The starting design was a 125-residue nanobody (VHH) that did not settle into any reliable position against its target, a winged helix-turn-helix transcriptional regulator from an unclassified Romboutsia. The target sequence may represent a single domain of that protein. All structures and effects on binding described here were computed, and none was measured.

Target sequence: MKVNINVLGLDVNRDIDEIRIYHLIMQLIYKYDELEVSVALRELAEYTNLSLKKVRRIVDKLEQMEIIEIKRGKGKGSANTYKLKMD

Starting nanobody sequence: QVQLQESGGGLVQAGGSLRLSCAASGHTSSLRAMGWFRQAPGKEREFVGAINLSDGSTSYADSVKDRFTISRDNAKNTVYLEMNNLKPEDTAVYYCAAGLFVLERISRVKAYDYWGQGTQVTVSS

Folding the sequences together gives this model.
């Protein structure tokens, strides 16, 4: 697995929750031995004990930093599909 | 750690009904999903159905839709599989499974973190 250099933009002290969410997405992808994982934001929030609003901001930030790709789910409450962004 | 124990299996005639139970013990507060799989001799485990433990929504394999129902008893950390209009092709070992996440691919074996030992269901013609 190649490391995306954009991950280095996350500071271990300032961006700890971003790092936790990123790491969780990697663990889920690895668990399925696939290139992506589909899971609702609420599942990420509950597992990390973070608010849904904060998790939403974090995944948007990770996408903006080109660390992950997000395919938005269809319909209300649908799972998003997360993929690690490759250079 | 979570332990799962199935019960309620047995021999039943075609057209009959059977209710399976799956009791969860241990750190059950971490569970987000529970499901049922079955395995006939010489075949891979097949998804039967699952329940989202937070909102109670259910999903089923097409082969059992309209005949099988999943429910839960929150007070007992127990999930049920009510099987109606049973057919000989329903004969299998039925496994309870539990997962730490409700994943979109909830029908995949890899979506589940804990497994019971299975209970035999035999449907005679």
């Amino acid at each position: 697995m190649k490391v995306n250099i954009n991950v280095l933009g996350l500071d271990v002290n300032r961006d700890i929750d971003e790092i936790r969410i990123y790491h969780l997405i990697m663990q889920l992808i690895y668990k399925y031995d696939e290139l992506e994982v589909s899971v609702a934001l609420r599942e990420l929030a509950e597992y990390t004990n973070l608010s849904l609003k904060k998790v939403r901001r974090i995944v948007d930030k990770l996408e903006q930093m080109e660390i992950i790709e997000i395919k938005r789910g269809k319909g209300k409450g649908s799972a998003n599909t997360y993929k690690l962004k490759m250079d | 750690q979570v332990q799962l124990q199935e019960s309620g299996g047995g021999l039943v005639q075609a057209g009959g009904s059977l209710r399976l139970s799956c009791a969860a013990s241990g750190h059950t507060s971490s569970l987000r999903a529970m499901g049922w799989f079955r395995q006939a001799p010489g075949k891979e485990r097949e998804f039967v159905g699952a329940i989202n433990l937070s909102d109670g929504s259910t999903s089923y394999a097409d082969s059992v839709k309209d005949r099988f129902t999943i429910s839960r008893d929150n007070a007992k950390n127990t999930v049920y599989l009510e099987m109606n209009n049973l057919k000989p092709e329903d004969t299998a070992v039925y496994y309870c499974a539990a997962g730490l996440f409700v994943l979109e691919r909830i029908s995949r074996v890899k979506a589940y973190d804990y497994w019971g030992q299975g209970t035999q269901v035999t449907v005679s013609s």

Residues were numbered sequentially along each chain, with no antibody numbering scheme applied. Every substitution was in the binder, and each candidate was built on and compared with the incumbent, the best design up to that point.

The first candidate carried F101Y in CDR3 and was predicted to underperform the starting design. The substitution added a hydroxyl to an aromatic ring, but neither version could be placed reliably on the target, so there were no contacts to explain the difference. The starting design remained the incumbent.

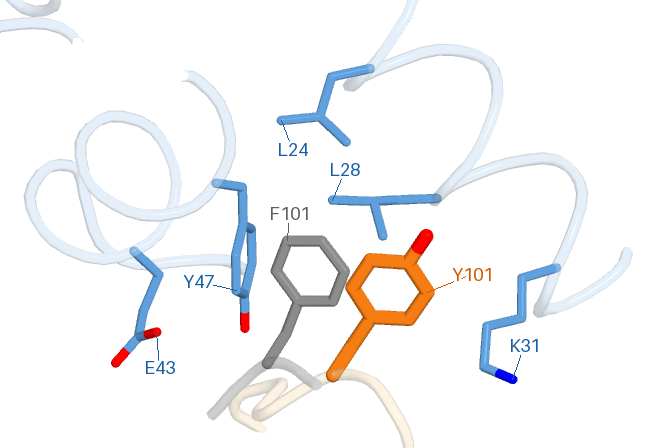
Close-up of F101Y with target L24, L28, K31, E43 and Y47, showing the old side chain in gray, the new one in orange and target residues in blue. These views use one predicted model apiece and draw its polar contacts as dashes; the text goes by what most predictions agree on, which may be fewer bonds.

The complex formed with V102Y and D113W, both in CDR3, was predicted to be looser than the incumbent's. A small branched side chain and an acid had given way to large aromatics, and the binding position remained uncertain. The decline could not be traced to a contact or to either substitution, and both were dropped.

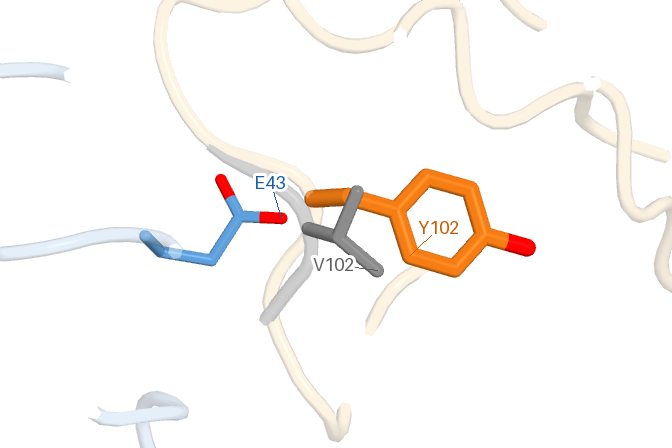
Close-up of V102Y with target E43.

Against the target, R105D with A111Y in CDR3 made for a better binder by prediction. The nanobody now took up a defined position, with Y111 resting against Y32 in a target helix, while D105 made no lasting contact. The aromatic ring may have supplied an anchor that alanine was too small to provide. Reversing the charge at 105 could also have helped indirectly, and the effects were not separated. This candidate became the incumbent.

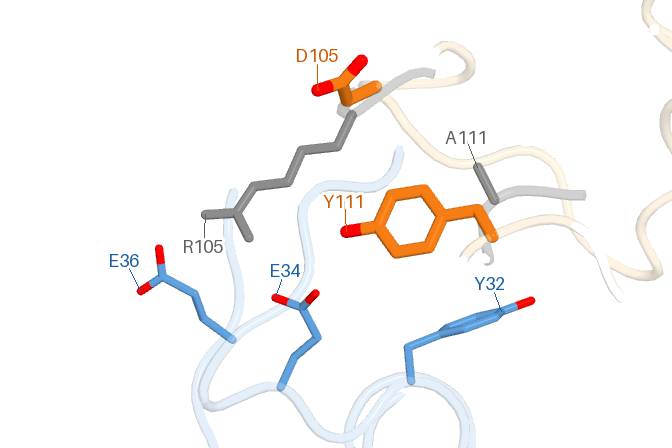
Close-up of A111Y and R105D with target Y32, E34 and E36.

Assessed next were N52H and S54K in CDR2 with Y111V in CDR3, a combination predicted to underperform the incumbent. Beforehand, N52 had hydrogen-bonded to target E43, S54 had grazed target E46, and Y111 had leaned on target Y32. Afterwards the binding position was again uncertain. Losing the asparagine's hydrogen bond or the tyrosine's broad ring was a plausible cause, but none of the substitutions was isolated, and none was kept.

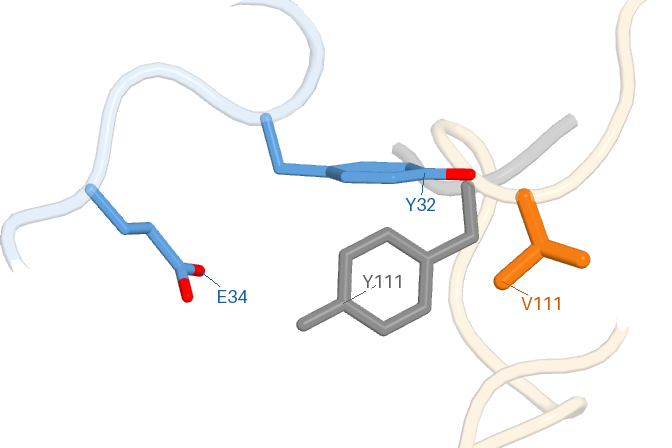
Close-up of Y111V with target Y32 and E34.

With D55Y in CDR2, the modelled complex was likely tighter than the incumbent's. D55 had formed a salt bridge with target R42, whereas Y55 hydrogen-bonded to target E46, a turn further along the same helix. Giving up an ion pair may have paid off because this helical face also carries E43 and E46, acidic neighbours that could suit a neutral ring better than another carboxylate. The substitution was carried forward.

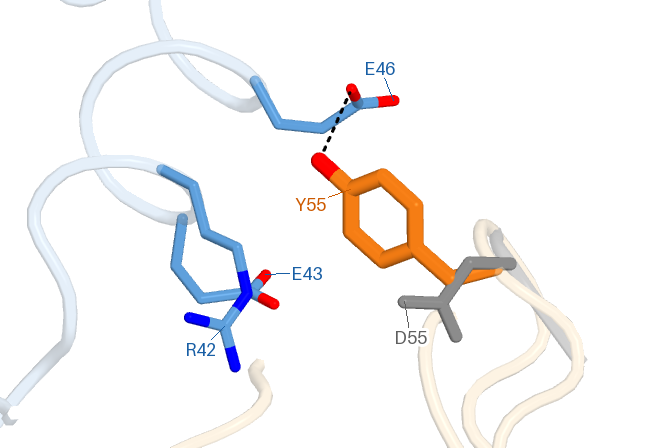
Close-up of D55Y with target R42, E43 and E46.

S57E, also in CDR2, made for a further predicted improvement against the target. The short serine had made no persistent contact, while the longer, negatively charged glutamate reached target R42 and formed a salt bridge. The arginine thus regained an acidic partner, and Y55 now lay against it as well. This candidate became the incumbent.

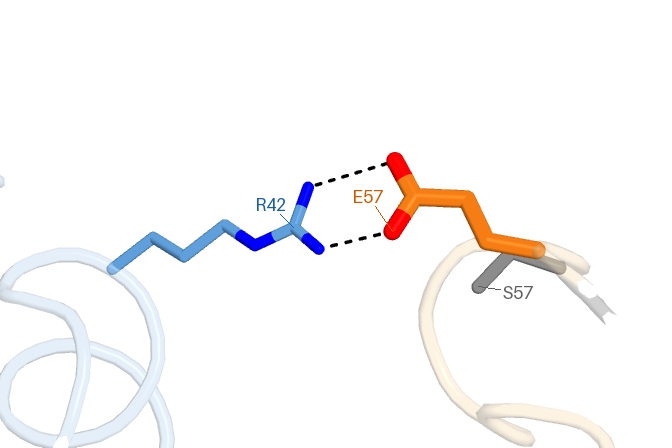
Close-up of S57E with target R42.

A candidate combining S54R and Y111R was predicted to fall far short of the incumbent. At 54, a hydrogen bond to target E46 became a salt bridge with side-chain packing. At 111, the tyrosine's contact with target Y32 and hydrogen bond to target E34 gave way to a salt bridge with E34, and binder K110 lost its contact with that glutamate. The new ion pairs apparently could not make up for the lost ring and the disturbance beside it. The pair was not kept.

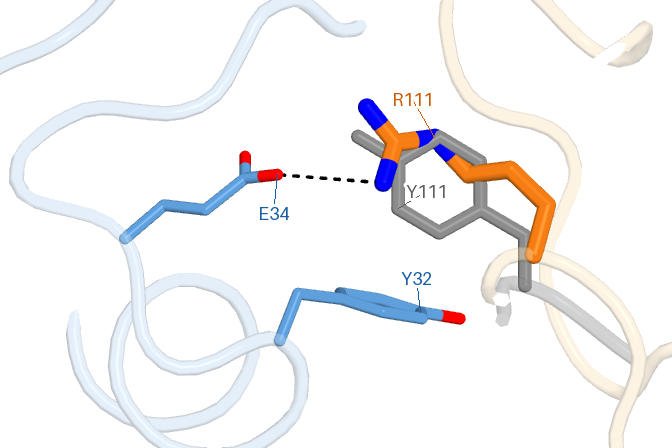
Close-up of Y111R with target Y32 and E34.

The complex bearing R32S in CDR1, Y55F in CDR2 and F101I in CDR3 was predicted to be much looser than the incumbent's. Binder R32 had paired with target E46 and lain against target Y47, Y55 had covered target R42, and F101 had nestled among target L28, K31 and Y47. The candidate had no dependable binding position. Removing a charge, a hydroxyl and an aromatic ring together left the cause unresolved, and the incumbent stood.

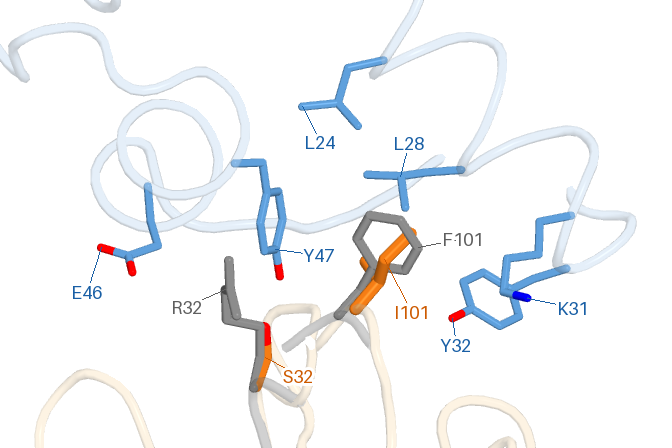
Close-up of F101I and R32S, laid onto the earlier design's pose, with target L28, K31, E46 and Y47.

Against the target, F101Y alone in this background made for an essentially unchanged binder by prediction. Tyrosine met target L28, K31 and Y47 just as phenylalanine had. The shared ring seemed to do the work, with the hydroxyl tolerated but adding no evident interaction. Since the same substitution had been unfavorable in the starting design, its effect appeared to depend on context. The incumbent retained F101.

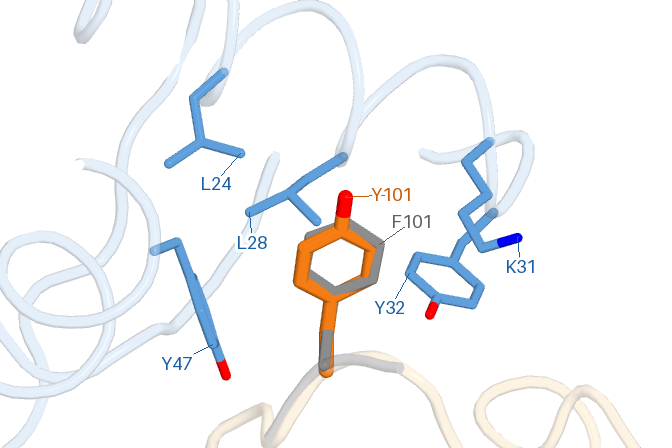
Close-up of F101Y with target L24, L28, K31, Y32 and Y47.

When N52I, E104V and Y111R were assessed together, the binder was predicted to underperform the incumbent badly. N52 had hydrogen-bonded to target E43, and Y111 had engaged target Y32 and E34. E104, in CDR3, had made a backbone-to-backbone hydrogen bond with S38 in a target strand while lying against S38 and A79. The candidate could no longer be placed with confidence. Isoleucine cannot donate asparagine's side-chain hydrogen bond, but the damage could have come from any of these sites, and the set was discarded.

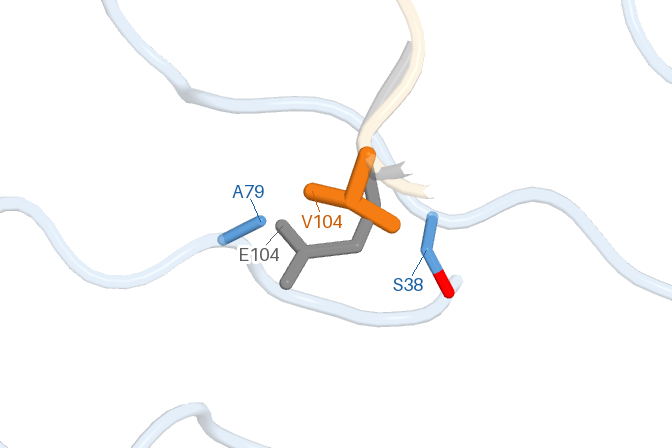
Close-up of E104V with target S38 and A79.

The complex with F101W, V102R and Y111M, all in CDR3, was expected to be far looser than the incumbent's. F101 had sat among target L28, K31 and Y47, V102 had rested on target E43 with a backbone hydrogen bond to Y47, and Y111 had met target Y32 and E34. No reliable binding position survived. Tryptophan and arginine may have been too bulky for their sites, and methionine lacked the tyrosine's ring and hydroxyl. The incumbent was kept.

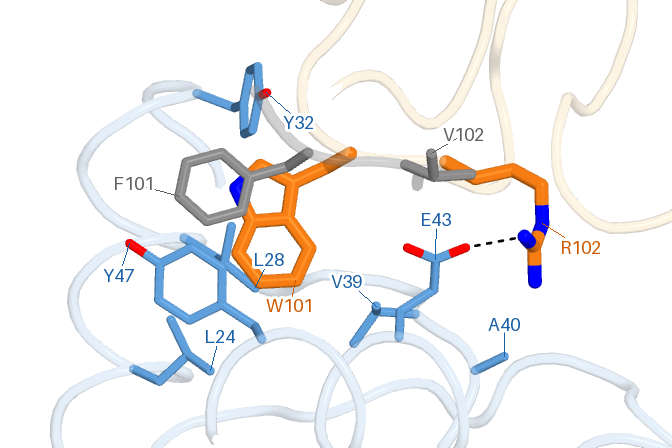
Close-up of F101W and V102R with target L24, L28, Y32, V39, E43 and Y47.

The reversion Y55D made for a much worse binder against the target, according to the prediction. Where tyrosine had lain along target R42, aspartate formed a salt bridge with it, and binder E57 lost its own. The acids appeared to compete for the arginine, so the design gave up aromatic packing merely to move an ion pair. Y55 was retained.

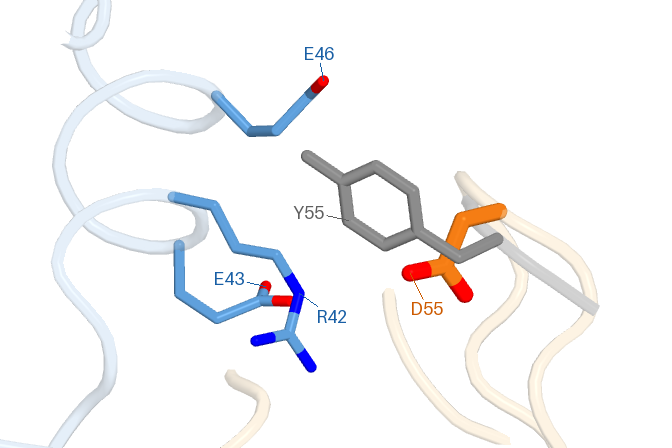
Close-up of Y55D with target R42, E43 and E46.

Assessed as a set, S54R, F101Y and L103I were predicted to outperform the incumbent. R54 replaced the serine's hydrogen bond to target E46 with packing and a salt bridge, and Y101 kept the ring's contacts with target L28, K31 and Y47. In CDR3, I103 held the leucine's contacts with target L28, Y32 and V37 but no longer met V39. Because F101Y alone had been neutral, the gain more probably came from 54 or 103. The result also suggested that Y111R had been the liability in the earlier pairing with S54R. All three substitutions were carried forward.

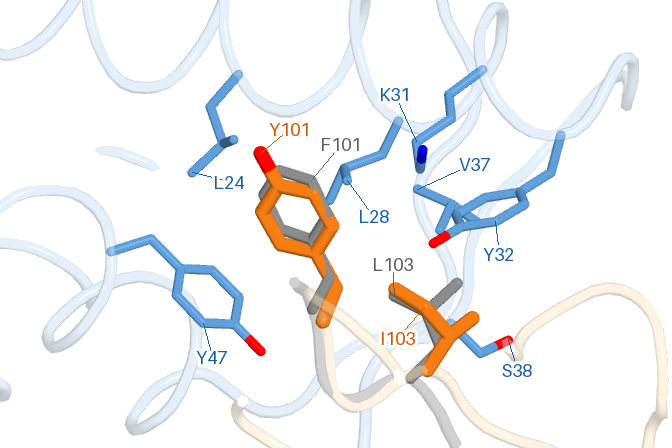
Close-up of F101Y and L103I with target L28, K31, Y32, V37 and Y47.

With Y101G and D113G, the modelled complex was likely much looser than the incumbent's. Y101 had filled the space among target L28, K31 and Y47, and D113 had formed a salt bridge with the same K31. Without these side chains the binding position became uncertain. Glycines may also have made CDR3 more flexible, adding to the cost of the lost contacts. Neither substitution was kept.

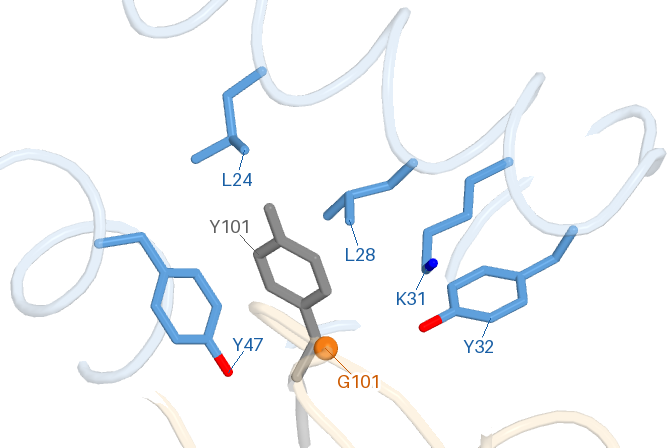
Close-up of Y101G, laid onto the earlier design's pose, with target L28, K31, Y32 and Y47.

Against the target, L100Q with Y111A in CDR3 made for a far worse predicted binder. Position 100 only brushed target K31 and Y47, whether leucine or glutamine. Y111 had lain against target Y32 and E34 and hydrogen-bonded to the latter, whereas alanine scarcely reached Y32. Binder I103 also lost contact with target L28, and binder K110 lost its salt bridge with E34. This suggested that the tyrosine helped seat the surrounding loop, although a contribution from L100Q could not be excluded. The incumbent stood.

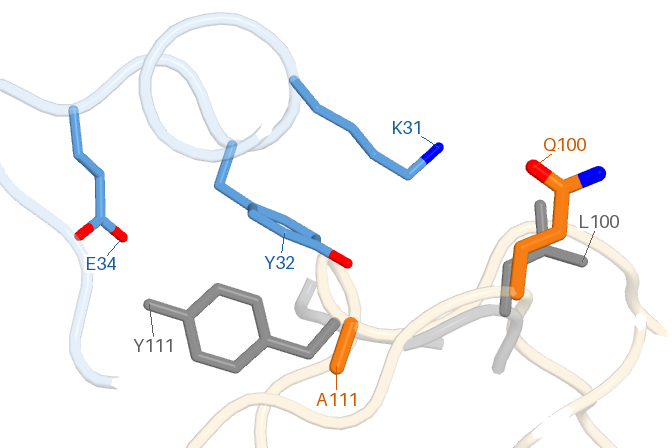
Close-up of Y111A and L100Q with target K31, Y32 and E34.

The double reversion Y55D and E57S was assessed next and predicted to perform far below the incumbent. In place of the tyrosine's packing and the glutamate's salt bridge at target R42, D55 made only glancing contact and S57 made none that lasted. Binder R32 also lost its salt bridge with target E46. Removing the competing acid therefore did not rescue aspartate at 55, and the hold on this helix seemed to have loosened more widely. Y55 and E57 stayed.

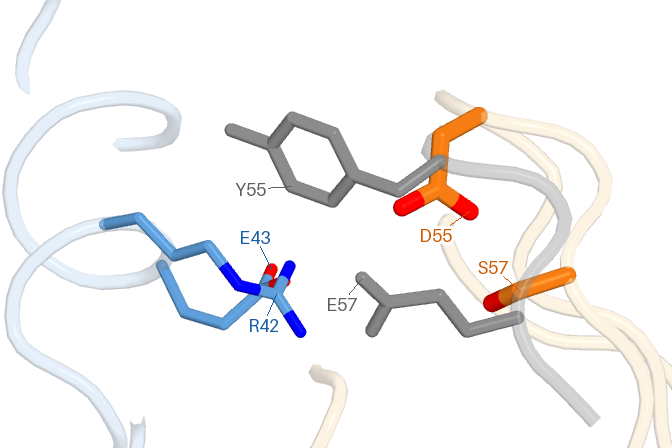
Close-up of Y55D and E57S with target R42 and E43.

The complex formed with A33I in CDR1 was predicted to be tighter than the incumbent's. Neither alanine nor isoleucine made sustained contact with the target, so the contacts did not explain the gain. The larger hydrophobic side chain may have supported the binding loops from within the nanobody, though this was conjecture. The candidate became the incumbent.

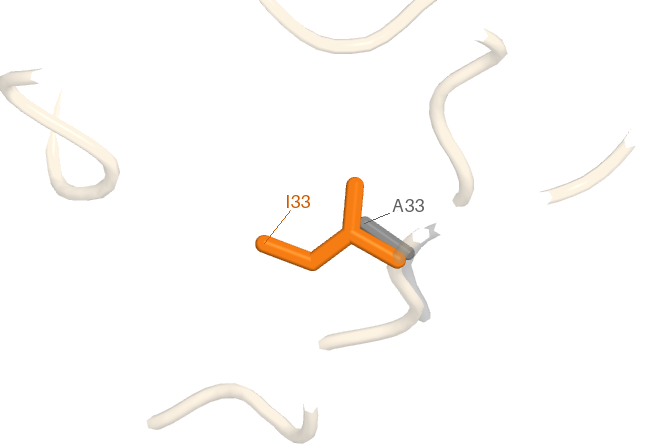
Close-up of A33I, with no target residue near enough to be drawn.

Y55R, I103L and Y111V together made for a much worse binder against the target, as modelled. R55 formed salt bridges with target E43 and E46 and a hydrogen bond to the backbone of target R42. Like tyrosine it lay against R42, but it brought a positive charge close to that arginine's own. L103 gained target V39 and lost L28. V111 kept only a faint contact with target Y32 and none with E34, from which binder K110 also withdrew. Charge repulsion and lost packing plausibly outweighed the new polar bonds, and the set was dropped.

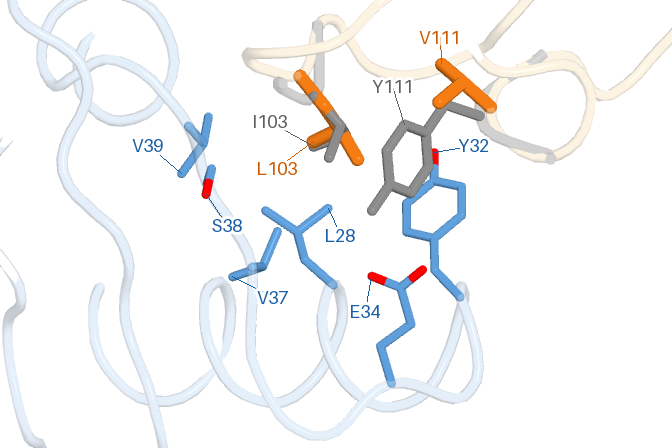
Close-up of I103L and Y111V with target L28, Y32, E34, V37 and V39.

Assessed by itself, I103L was predicted to underperform the incumbent. Both isomers met target Y32 and V37, but leucine again reached V39 at the expense of L28. With size and hydrophobicity essentially equal, the difference probably lay in shape, with isoleucine's branching nearer the backbone better suited to this patch. Leucine had reached L28 in an earlier background, so its fit seemed to depend on its surroundings. I103 was retained.

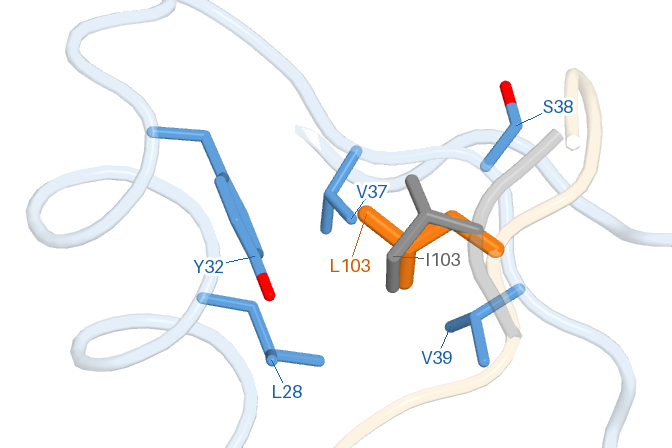
Close-up of I103L with target L28, Y32, V37, S38 and V39.

The best design overall was the incumbent established by A33I, which also carried S54R, D55Y, S57E, F101Y, L103I, R105D and A111Y. It was predicted to bind far better than the starting design, through a confidently modelled interface.

Final nanobody sequence: QVQLQESGGGLVQAGGSLRLSCAASGHTSSLRIMGWFRQAPGKEREFVGAINLRYGETSYADSVKDRFTISRDNAKNTVYLEMNNLKPEDTAVYYCAAGLYVIEDISRVKYYDYWGQGTQVTVSS

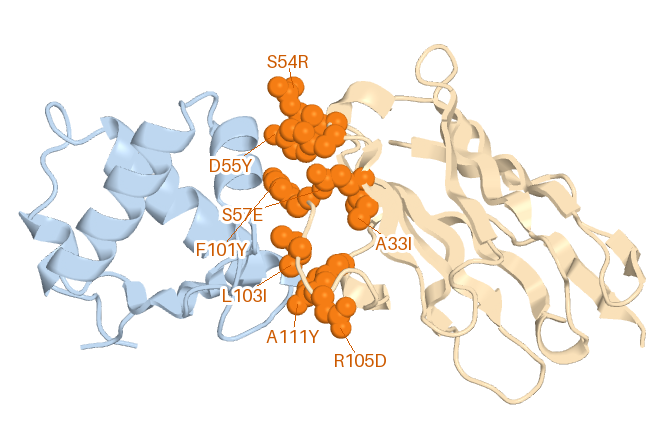
The whole final complex, with the target in pale blue, the binder in pale orange and side chains that differ from the start as orange spheres.

Taken together, the predictions favored a CDR3 that covered the target's hydrophobic and aromatic surface with well-fitted side chains. This meant phenylalanine or tyrosine at 101 against target L28, K31 and Y47, isoleucine at 103 against target L28, Y32 and V37, and tyrosine at 111 against target Y32 and E34. Every candidate that replaced Y111 fared worse, although each also carried other substitutions. Binder V102 and E104 added backbone hydrogen bonds to target Y47 and S38, respectively. Around these, binder R108 and K110 paired with target E34, and D113 with target K31.

On the target helix running from R42 to Y47, the predictions favored tyrosine at 55 lying against R42, with glutamate at 57 as the arginine's acidic partner. Binder N52 hydrogen-bonded to target E43, R54 lay against target E46, and binder R32 rested on target Y47, though none of these was tested alone. Isoleucine was preferred to alanine at 33 despite making no steady contact. The predictions argued against aspartate at 55 and, less directly, against arginine at 55 or 111 and the loss of the ring at 101. Above all, they disfavored trading a well-seated tyrosine for a new salt bridge.